Mutating an antibody Fv against a Rhodobacterales DUF1636 protein

The target was a DUF1636 domain-containing protein from Rhodobacterales. The site was a largely helical surface with adjoining loops.

Target sequence: MSPAVVLHLCSTCDPSGFSGARDGLQAALSSAGIDAAVVAQPCMNACAAPVSLALQGAGRATYFFGGIDPEADLADIVATVKCYLASPEGWIEDATACGRLRHCLKGRIPALPRG

Starting Fv: VH: EVQLQESGPSLVKPSQTLSLTCSVTGDSVARGAWSWIRKFPGNKLEYMGYIRFDGETDYHPSLKSRISITRDTSKNQYYLQLNSVTTEDTATYYCARYSFDYWGQGTSVTVSS VL: DIVLTQSPATLSVTPGDSVSLSCRASQSVDVFLHWYQQKSHESPRLLIKYVSHRESGIPSRFSGSGSGTDFTLSINSVETEDFGMYFCQQLFALPLTFGGGTKLEIK

A model of the two together, with the target as the first chain:
């Protein structure tokens, strides 16, 4: 069963800190009742400043962020996931609630067209 | 295996500057975020502020005019500077990683004439 | 600032008792609430993160619950090493704030 959203957290930007960051993010999302999985994503030179994070969900847009601090930005990450899930096809029109993440956005791709 | 240890003076006179050092082993101050917290007599804990991996800082509004948090990544240390102290700044000072899973042992600072 | 109010201020119990400690926030902090234990002359020790997730090495007799504004730390069958101060902390909004603490003491 696929989660509503997958968070791709860079596993190579800061390998020594990855498992703690992943575990903290997954714990916060689970406590918030969000159907999400945080997965390792090897990130070969994807970001000049660690850490990169991507959001992906079936029928939803794909978002790519850089310069994320998975611990200090955690509340903003969770708020961004909530905005993403509440937005039609995952396309966030008003990113005010996303806090610092709106300044970390590197790109986004609309959901694939419905057939 | 992450360890934090505070160092600095235990006695500071009013109007002087309190300067503390946090030495970190088992992790890097160039990553994540690093905080200072103090505990007043009477068991009141106060978050003072942090410094992020990119050098940006955040400070408690009541301290903003007097506080500075800096770091030296080559020494793996970060610092607290609190200017113009009064007896109300008497407290035990802790450094902690921002996730608050690792804290230093704390250093007691008395501000007294 | 978000105010966290802990109750009771002091809780006197006999080892083996089960207890609940309350933390109330002045506004919603979602799930961004941690619990700490602090014994005399020690630094705070993280017990529970994000309301309900026990930190590694914390005995299973500690559990947390709640959301939004009302949170509870439960200790099932208090042991002698559990006596000390307990603090909640919100990480929802800056400045981060702590509750005033509950002292757990032997009856």
């Amino acid at each position: 069963m696929s989660p509503a959203v997958v968070l791709h957290l860079c596993s190579t930007c800061d390998p020594s800190g990855f498992s703690g960051a992943r575990d903290g993010l997954q714990a916060a999302l689970s406590s918030a009742g969000i159907d999400a999985a945080v997965v390792a994503q090897p990130c070969m030179n994807a970001c000049a400043a660690p850490v990169s994070l991507a959001l992906q969900g079936a029928g939803r847009a794909t978002y790519f962020f850089g310069g994320i601090d998975p611990e200090a930005d955690l509340a903003d990450i969770v708020a961004t996931v909530k905005c993403y899930l509440a937005s039609p096809e995952g396309w966030i029109e008003d990113a005010t609630a996303c806090g610092r993440l709106r300044h970390c956005l590197k790109g986004r791709i609309p959901a694939l067209p419905r057939g | 295996e992450v360890q934090l240890q505070e160092s600095g003076p235990s006695l500071v006179k009013p109007s002087q500057t309190l300067s503390l050092t946090c030495s970190v082993t088992g992790d890097s101050v160039a990553r994540g975020a690093w905080s200072w917290i103090r505990k007043f007599p009477g068991n009141k804990l106060e978050y003072m502020g942090y410094i992020r991996f990119d050098g940006e800082t955040d400070y408690h509004p009541s301290l903003k005019s007097r506080i500075s948090i800096t770091r030296d990544t080559s020494k793996n240390q970060y610092y607290l500077q609190l200017n113009s102290v009064t007896t109300e700044d008497t407290a035990t000072y802790y450094c902690a990683r921002y996730s608050f899973d690792y804290w230093g042992q704390g250093t007691s600072v008395t501000v007294s004439s | 600032d978000i105010v966290l109010t802990q109750s009771p201020a002091t809780l006197s119990v006999t080892p083996g008792d089960s207890v609940s400690l309350s933390c109330r926030a002045s506004q919603s902090v979602d799930v961004f609430l941690h619990w700490y234990q602090q014994k005399s002359h020690e630094s705070p020790r993280l017990l529970i993160k994000y309301v309900s997730h026990r930190e590694s090495g914390i005995p299973s007799r500690f559990s947390g619950s709640g959301s939004g504004t009302d949170f509870t730390l439960s200790i099932n069958s208090v042991e002698t090493e559990d006596f000390g101060m307990y603090f909640c902390q919100q990480l929802f909004a800056l400045p981060l704030t702590f509750g005033g603490g509950t002292k757990l003491e032997i009856k």

Binder residues carry H: (heavy chain) or L: (light chain), target residues have no prefix, and numbering is sequential along each chain. All structures and binding outcomes were computational estimates, and none was measured.

1. H:R52S shortened a CDR-H2 arginine that lay against A72 and R100, despite sharing the latter's charge. Predicted binding was greatly diminished relative to the starting design. No reliable bound arrangement emerged, suggesting that the long side chain's packing outweighed the repulsion.

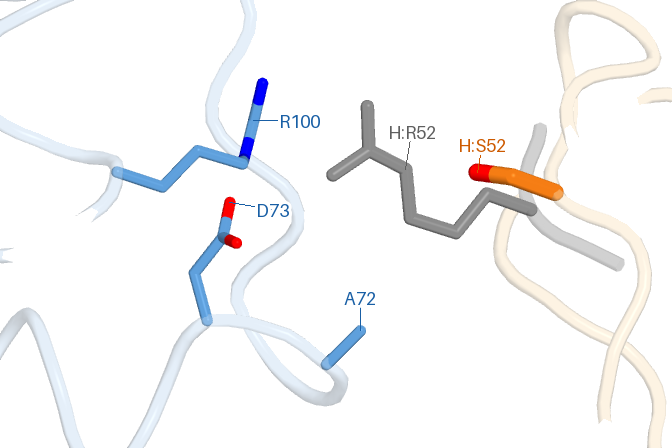
H:R52S overlaid on the earlier pose near A72, D73 and R100, with the old side chain gray, the new one orange and target residues blue. Only one of the repeated predictions is pictured each time, with dashes for its possible hydrogen bonds; the text follows the consensus of the predictions, so the two can differ.

2. H:G32T in CDR-H1 and L:S52A in CDR-L2 changed residues that only grazed D69 and S31, respectively. Modelled recognition of the target was better, and both mutations were carried forward. H:T32 hydrogen-bonded to D69 and E71, while L:A52 made no lasting contact. The new bonds may have helped, but neither mutation was tested alone.

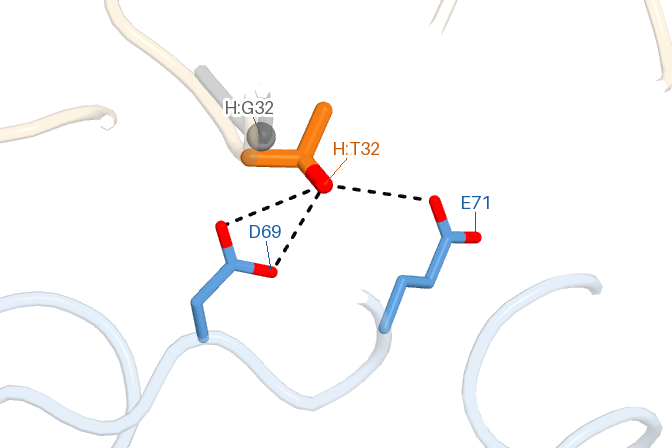
H:G32T with D69 and E71.

3. H:F53Y added a hydroxyl to the CDR-H2 ring resting on I68 and D69, and H:Y98F removed one from the CDR-H3 ring on A72. The variant was expected to bind much more weakly than the best design so far. H:Y53 touched G67 and D69 and hydrogen-bonded to the G67 backbone, while H:F98 met E71 and A72. These contacts did not explain the loss.

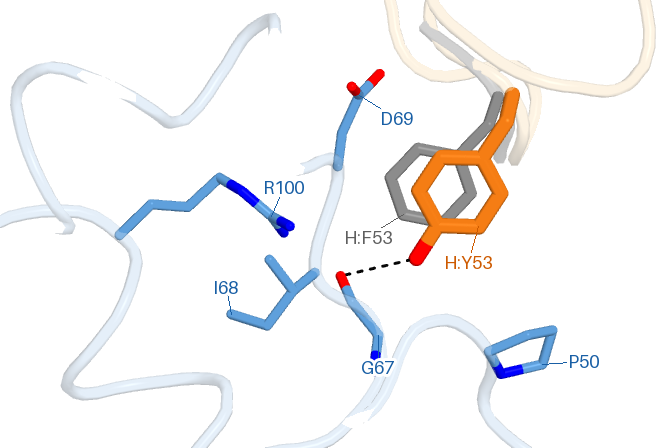
H:F53Y with G67, I68 and D69.

4. L:Y50E replaced a CDR-L2 tyrosine that covered G24, A27, A28 and L74 and hydrogen-bonded through its backbone to S31. Alongside it, L:L91W enlarged a CDR-L3 leucine that brushed A75. In the prediction, this binder badly underperformed the best design so far and could not be placed with confidence. A carboxylate probably suited the nonpolar patch poorly, though the bulky tryptophan may have contributed.

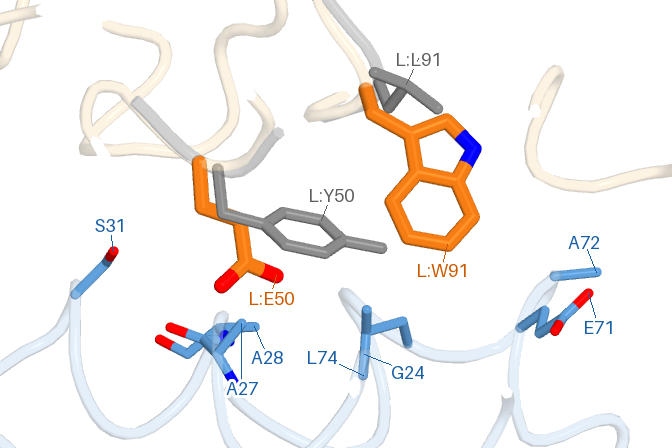
L:Y50E and L:L91W overlaid on the earlier pose near A27, A28, E71 and L74.

5. H:Y98K and L:Y50K put lysines in place of the rings on A72 and on the patch around A28. Computed binding was sharply diminished, with no dependable pose. Flexible, charged side chains were presumably poor substitutes for flat aromatic surfaces at one or both positions.

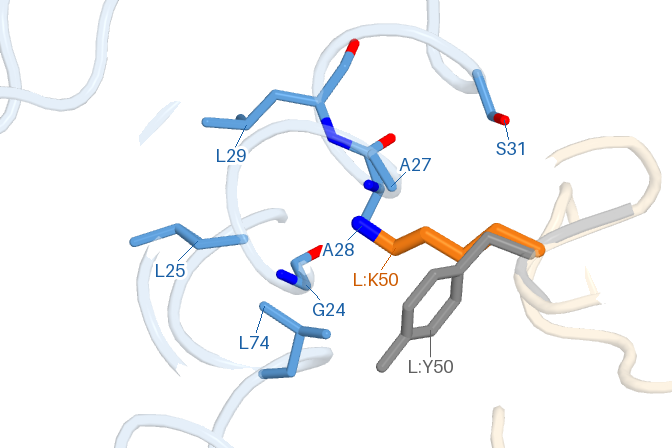
L:Y50K overlaid on the earlier pose near G24, A27, A28 and L74.

6. L:Y50R changed only the tyrosine over G24, A27, A28 and L74. Predicted recognition was far poorer, and the binding geometry was uncertain. Glycine and alanine leave a shallow helix face that a ring can cover, and arginine likely brought charge where nonpolar packing was needed.

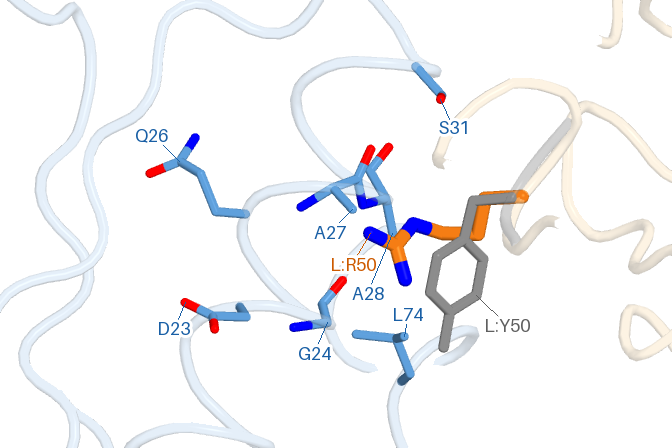
L:Y50R overlaid on the earlier pose near G24, A27, A28 and L74.

7. H:F53Y, at the ring on I68 and D69, was combined with L:Y50R, at the ring on the A28 patch. Binding was expected to be much weaker than for the best design so far. No convincing complex was found. Since L:Y50R alone had done likewise, this said little about H:F53Y.

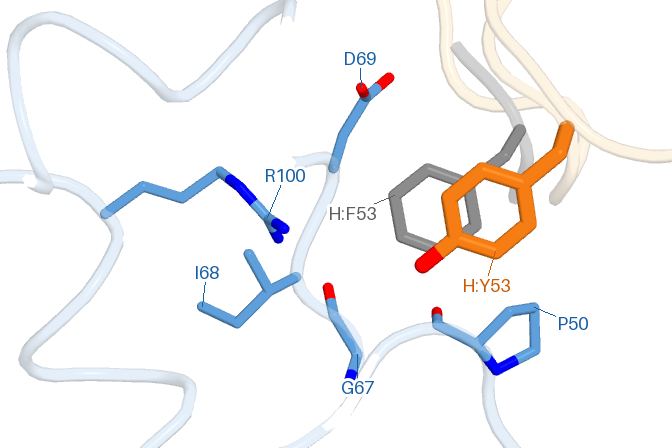
H:F53Y overlaid on the earlier pose near G67, I68 and D69.

8. H:S99G removed a CDR-H3 side chain that skimmed E71. L:H53R replaced a CDR-L2 histidine that leaned on A27 and hydrogen-bonded to its backbone and to S31. As modelled, this binder fell far short of the best design so far and had no settled position. Losing the histidine's bonds or loosening CDR-H3 could have been responsible.

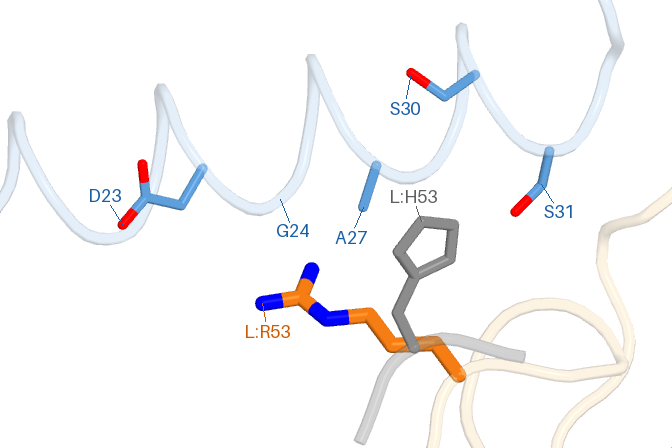
L:H53R with A27, S30 and S31.

9. H:D101R reversed the charge of a CDR-H3 residue with no persistent target contact. Predicted binding was greatly enhanced, and the mutation was kept. The arginine made no stable contact in this model either, but salt bridges appeared from H:R97 to E71 and from framework residue L:K49 to D23, while L:E55 came near the like-charged D23. The added positive charge plausibly suited these acidic target residues and acted through neighbouring side chains.

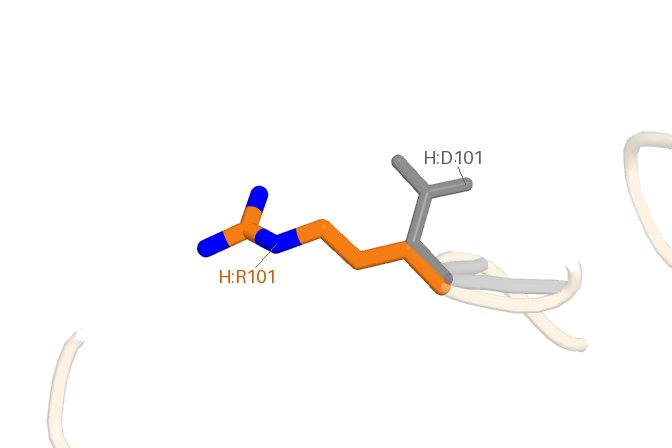
H:D101R, with no target residue close enough to draw.

10. H:R52Y put a ring in place of the arginine lying against R100. Computed recognition was much poorer, with no trustworthy pose. Serine and tyrosine had both removed the charge repulsion and both lost ground, so arginine's particular reach or shape probably mattered.

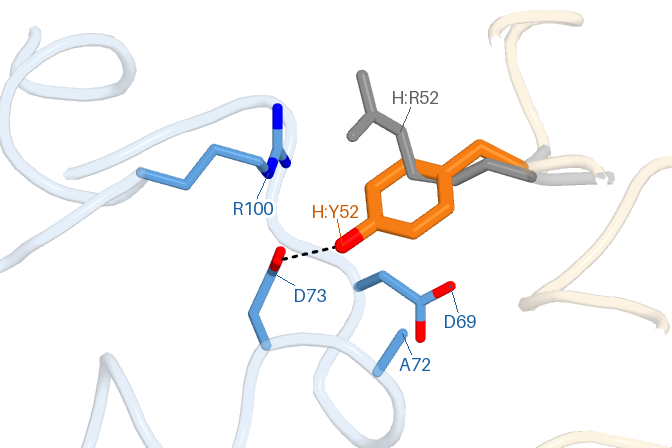
H:R52Y with D69, A72, D73 and R100.

11. L:Y50G deleted the side chain covering G24, A27, A28 and L74. Far weaker binding was predicted than for the best design so far, and the Fv could not be reliably positioned. No charge was introduced this time, which pointed to loss of the ring as a problem in itself.

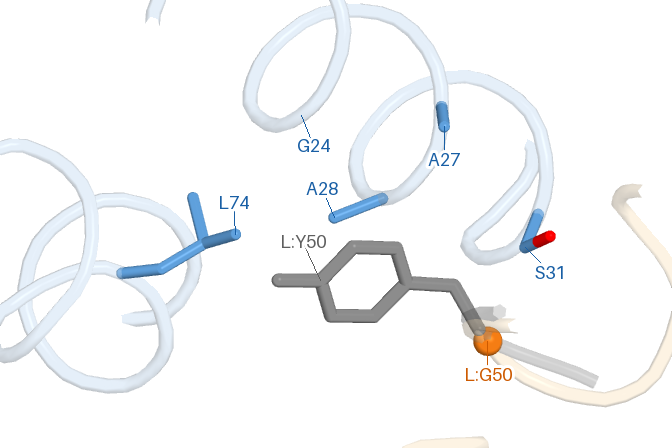
L:Y50G overlaid on the earlier pose near G24, A27, A28 and L74.

12. L:D30Y replaced the CDR-L1 aspartate that formed a salt bridge with K82. This binder was computed to trail the best design so far by a wide margin. Its placement was unresolved, but neutral tyrosine could not have preserved the charge pair, a likely cause.

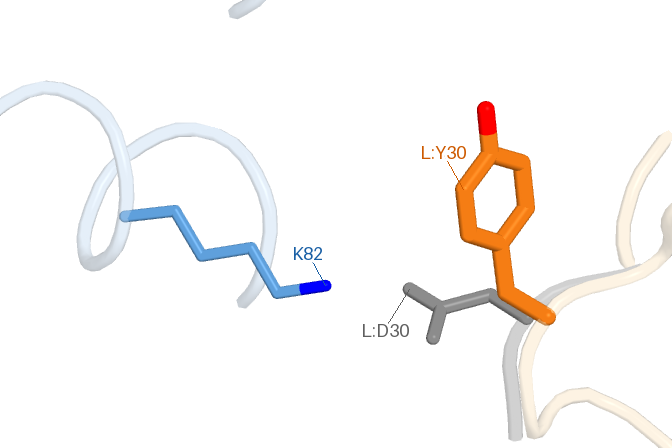
L:D30Y overlaid on the earlier pose near K82.

13. L:L91F enlarged the leucine at the edge of A75. Modelled binding was strongly diminished. Phenylalanine still only brushed A75, L:K49 lost its bridge to D23, L:E55 moved away from D23, and H:T32 bonded to D69 through its backbone instead. The extra bulk may have shifted the interface without adding useful packing.

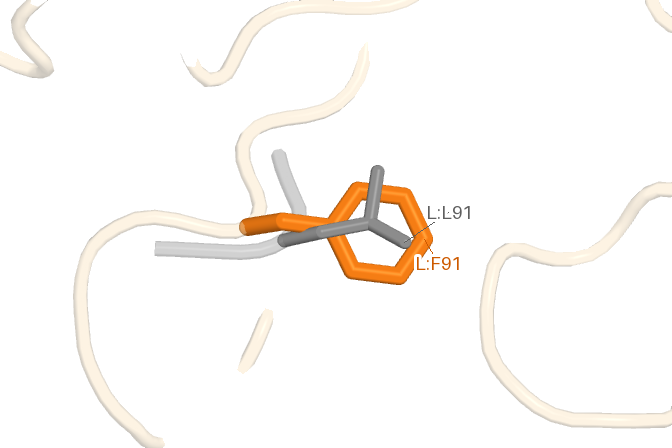
L:L91F, with no target residue close enough to draw.

14. H:G26V changed a CDR-H1 glycine without lasting target contact, and H:T32G reverted the threonine bonded to D69 and E71. Predicted recognition was better, and both were carried forward. H:V26 and H:G32 only grazed S16 and D69, respectively. However, H:D27 gained a hydrogen bond to S16, H:F53 gained packing against I68, and H:R31 traded its D14 salt bridge for a hydrogen bond to the C13 backbone. The loop apparently settled differently, though neither mutation could be credited alone.

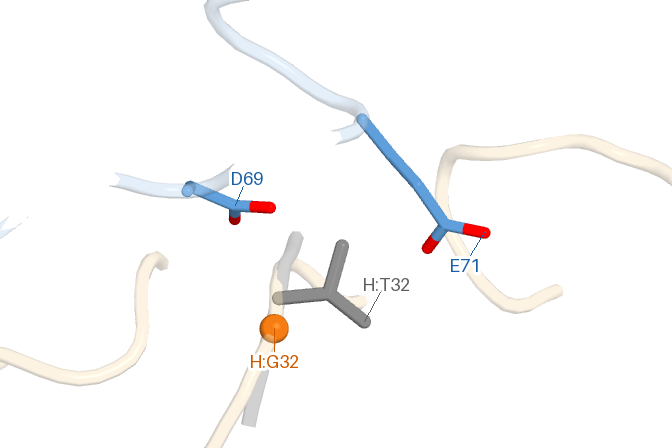
H:T32G with D69 and E71.

15. L:V31G removed the CDR-L1 side chain nestled against target residues S31 and A32. The variant was expected to bind far less well than the best design so far. Glycine scarcely reached S31, L:F32 picked up A28, and H:D27 approached the like-charged D14. Lost packing and a more flexible loop were plausible causes.

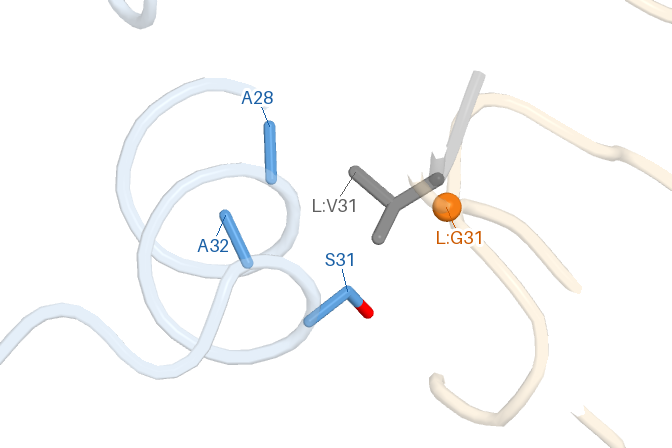
L:V31G with A28, S31 and A32.

16. H:S99R lengthened the serine now resting on E71, and L:Y50T shrank the tyrosine on the A28 patch. This binder greatly underperformed the best design so far in the prediction. H:R99 hydrogen-bonded with E71 and reached L74, while H:F53 lost I68. L:T50 touched A28 and bonded to A27 and S31, but no longer covered G24 or L74. The missing ring was the likelier cause, given the earlier single mutations there.

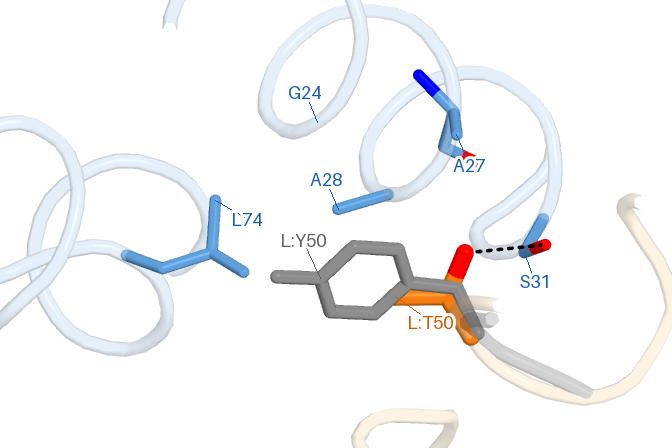
L:Y50T with G24, A27, A28, S31 and L74.

17. L:F92K put a charge on a CDR-L3 position in glancing contact with A75. Predicted binding was preserved, and the best design so far stayed unchanged. Lysine made the same marginal contact, suggesting that this ring contributed little.

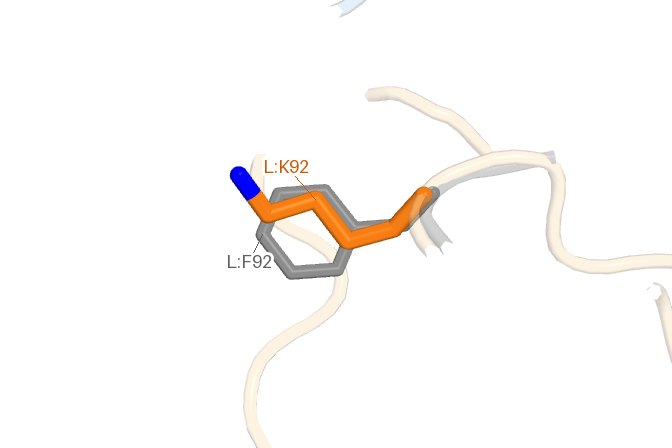
L:F92K, with no target residue close enough to draw.

The best design overall was variant 14, which differed from the start by H:G26V, H:D101R and L:S52A. It was predicted to bind far better than the starting Fv, with a confidently modelled interface.

Final Fv: VH: EVQLQESGPSLVKPSQTLSLTCSVTVDSVARGAWSWIRKFPGNKLEYMGYIRFDGETDYHPSLKSRISITRDTSKNQYYLQLNSVTTEDTATYYCARYSFRYWGQGTSVTVSS VL: DIVLTQSPATLSVTPGDSVSLSCRASQSVDVFLHWYQQKSHESPRLLIKYVAHRESGIPSRFSGSGSGTDFTLSINSVETEDFGMYFCQQLFALPLTFGGGTKLEIK

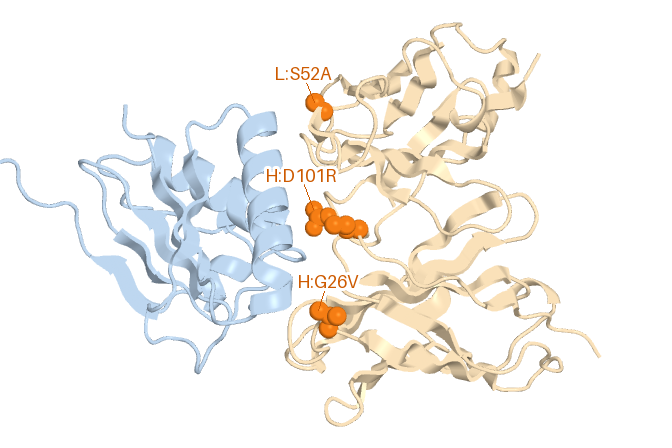
The final complex, with the target pale blue, the binder pale orange and side chains that differ from the start as orange spheres.

On the light chain, the predictions favored tyrosine at L:50 over the shallow nonpolar patch, valine at L:31 for packing, and aspartate at L:30 opposite K82. L:F32 covered L74, A75 and V78, and L:H53 supplied hydrogen bonds, though neither was tested alone.

On the heavy chain, they favored keeping H:R52 and adding positive charge at H:101. In the final model, H:R101 joined L:K49 in pairing with D23, and H:R97 bridged to D14 and E71. The rings of H:F53 and H:Y98 lay along the G67 to A72 loop, and CDR-H1 did best with H:V26 and H:G32 together.

The changes to avoid, by these predictions, were charged or small residues at L:50, glycine at L:31, loss of the L:D30 charge, aromatic bulk at L:91, and replacing H:R52 merely because it sat beside another arginine.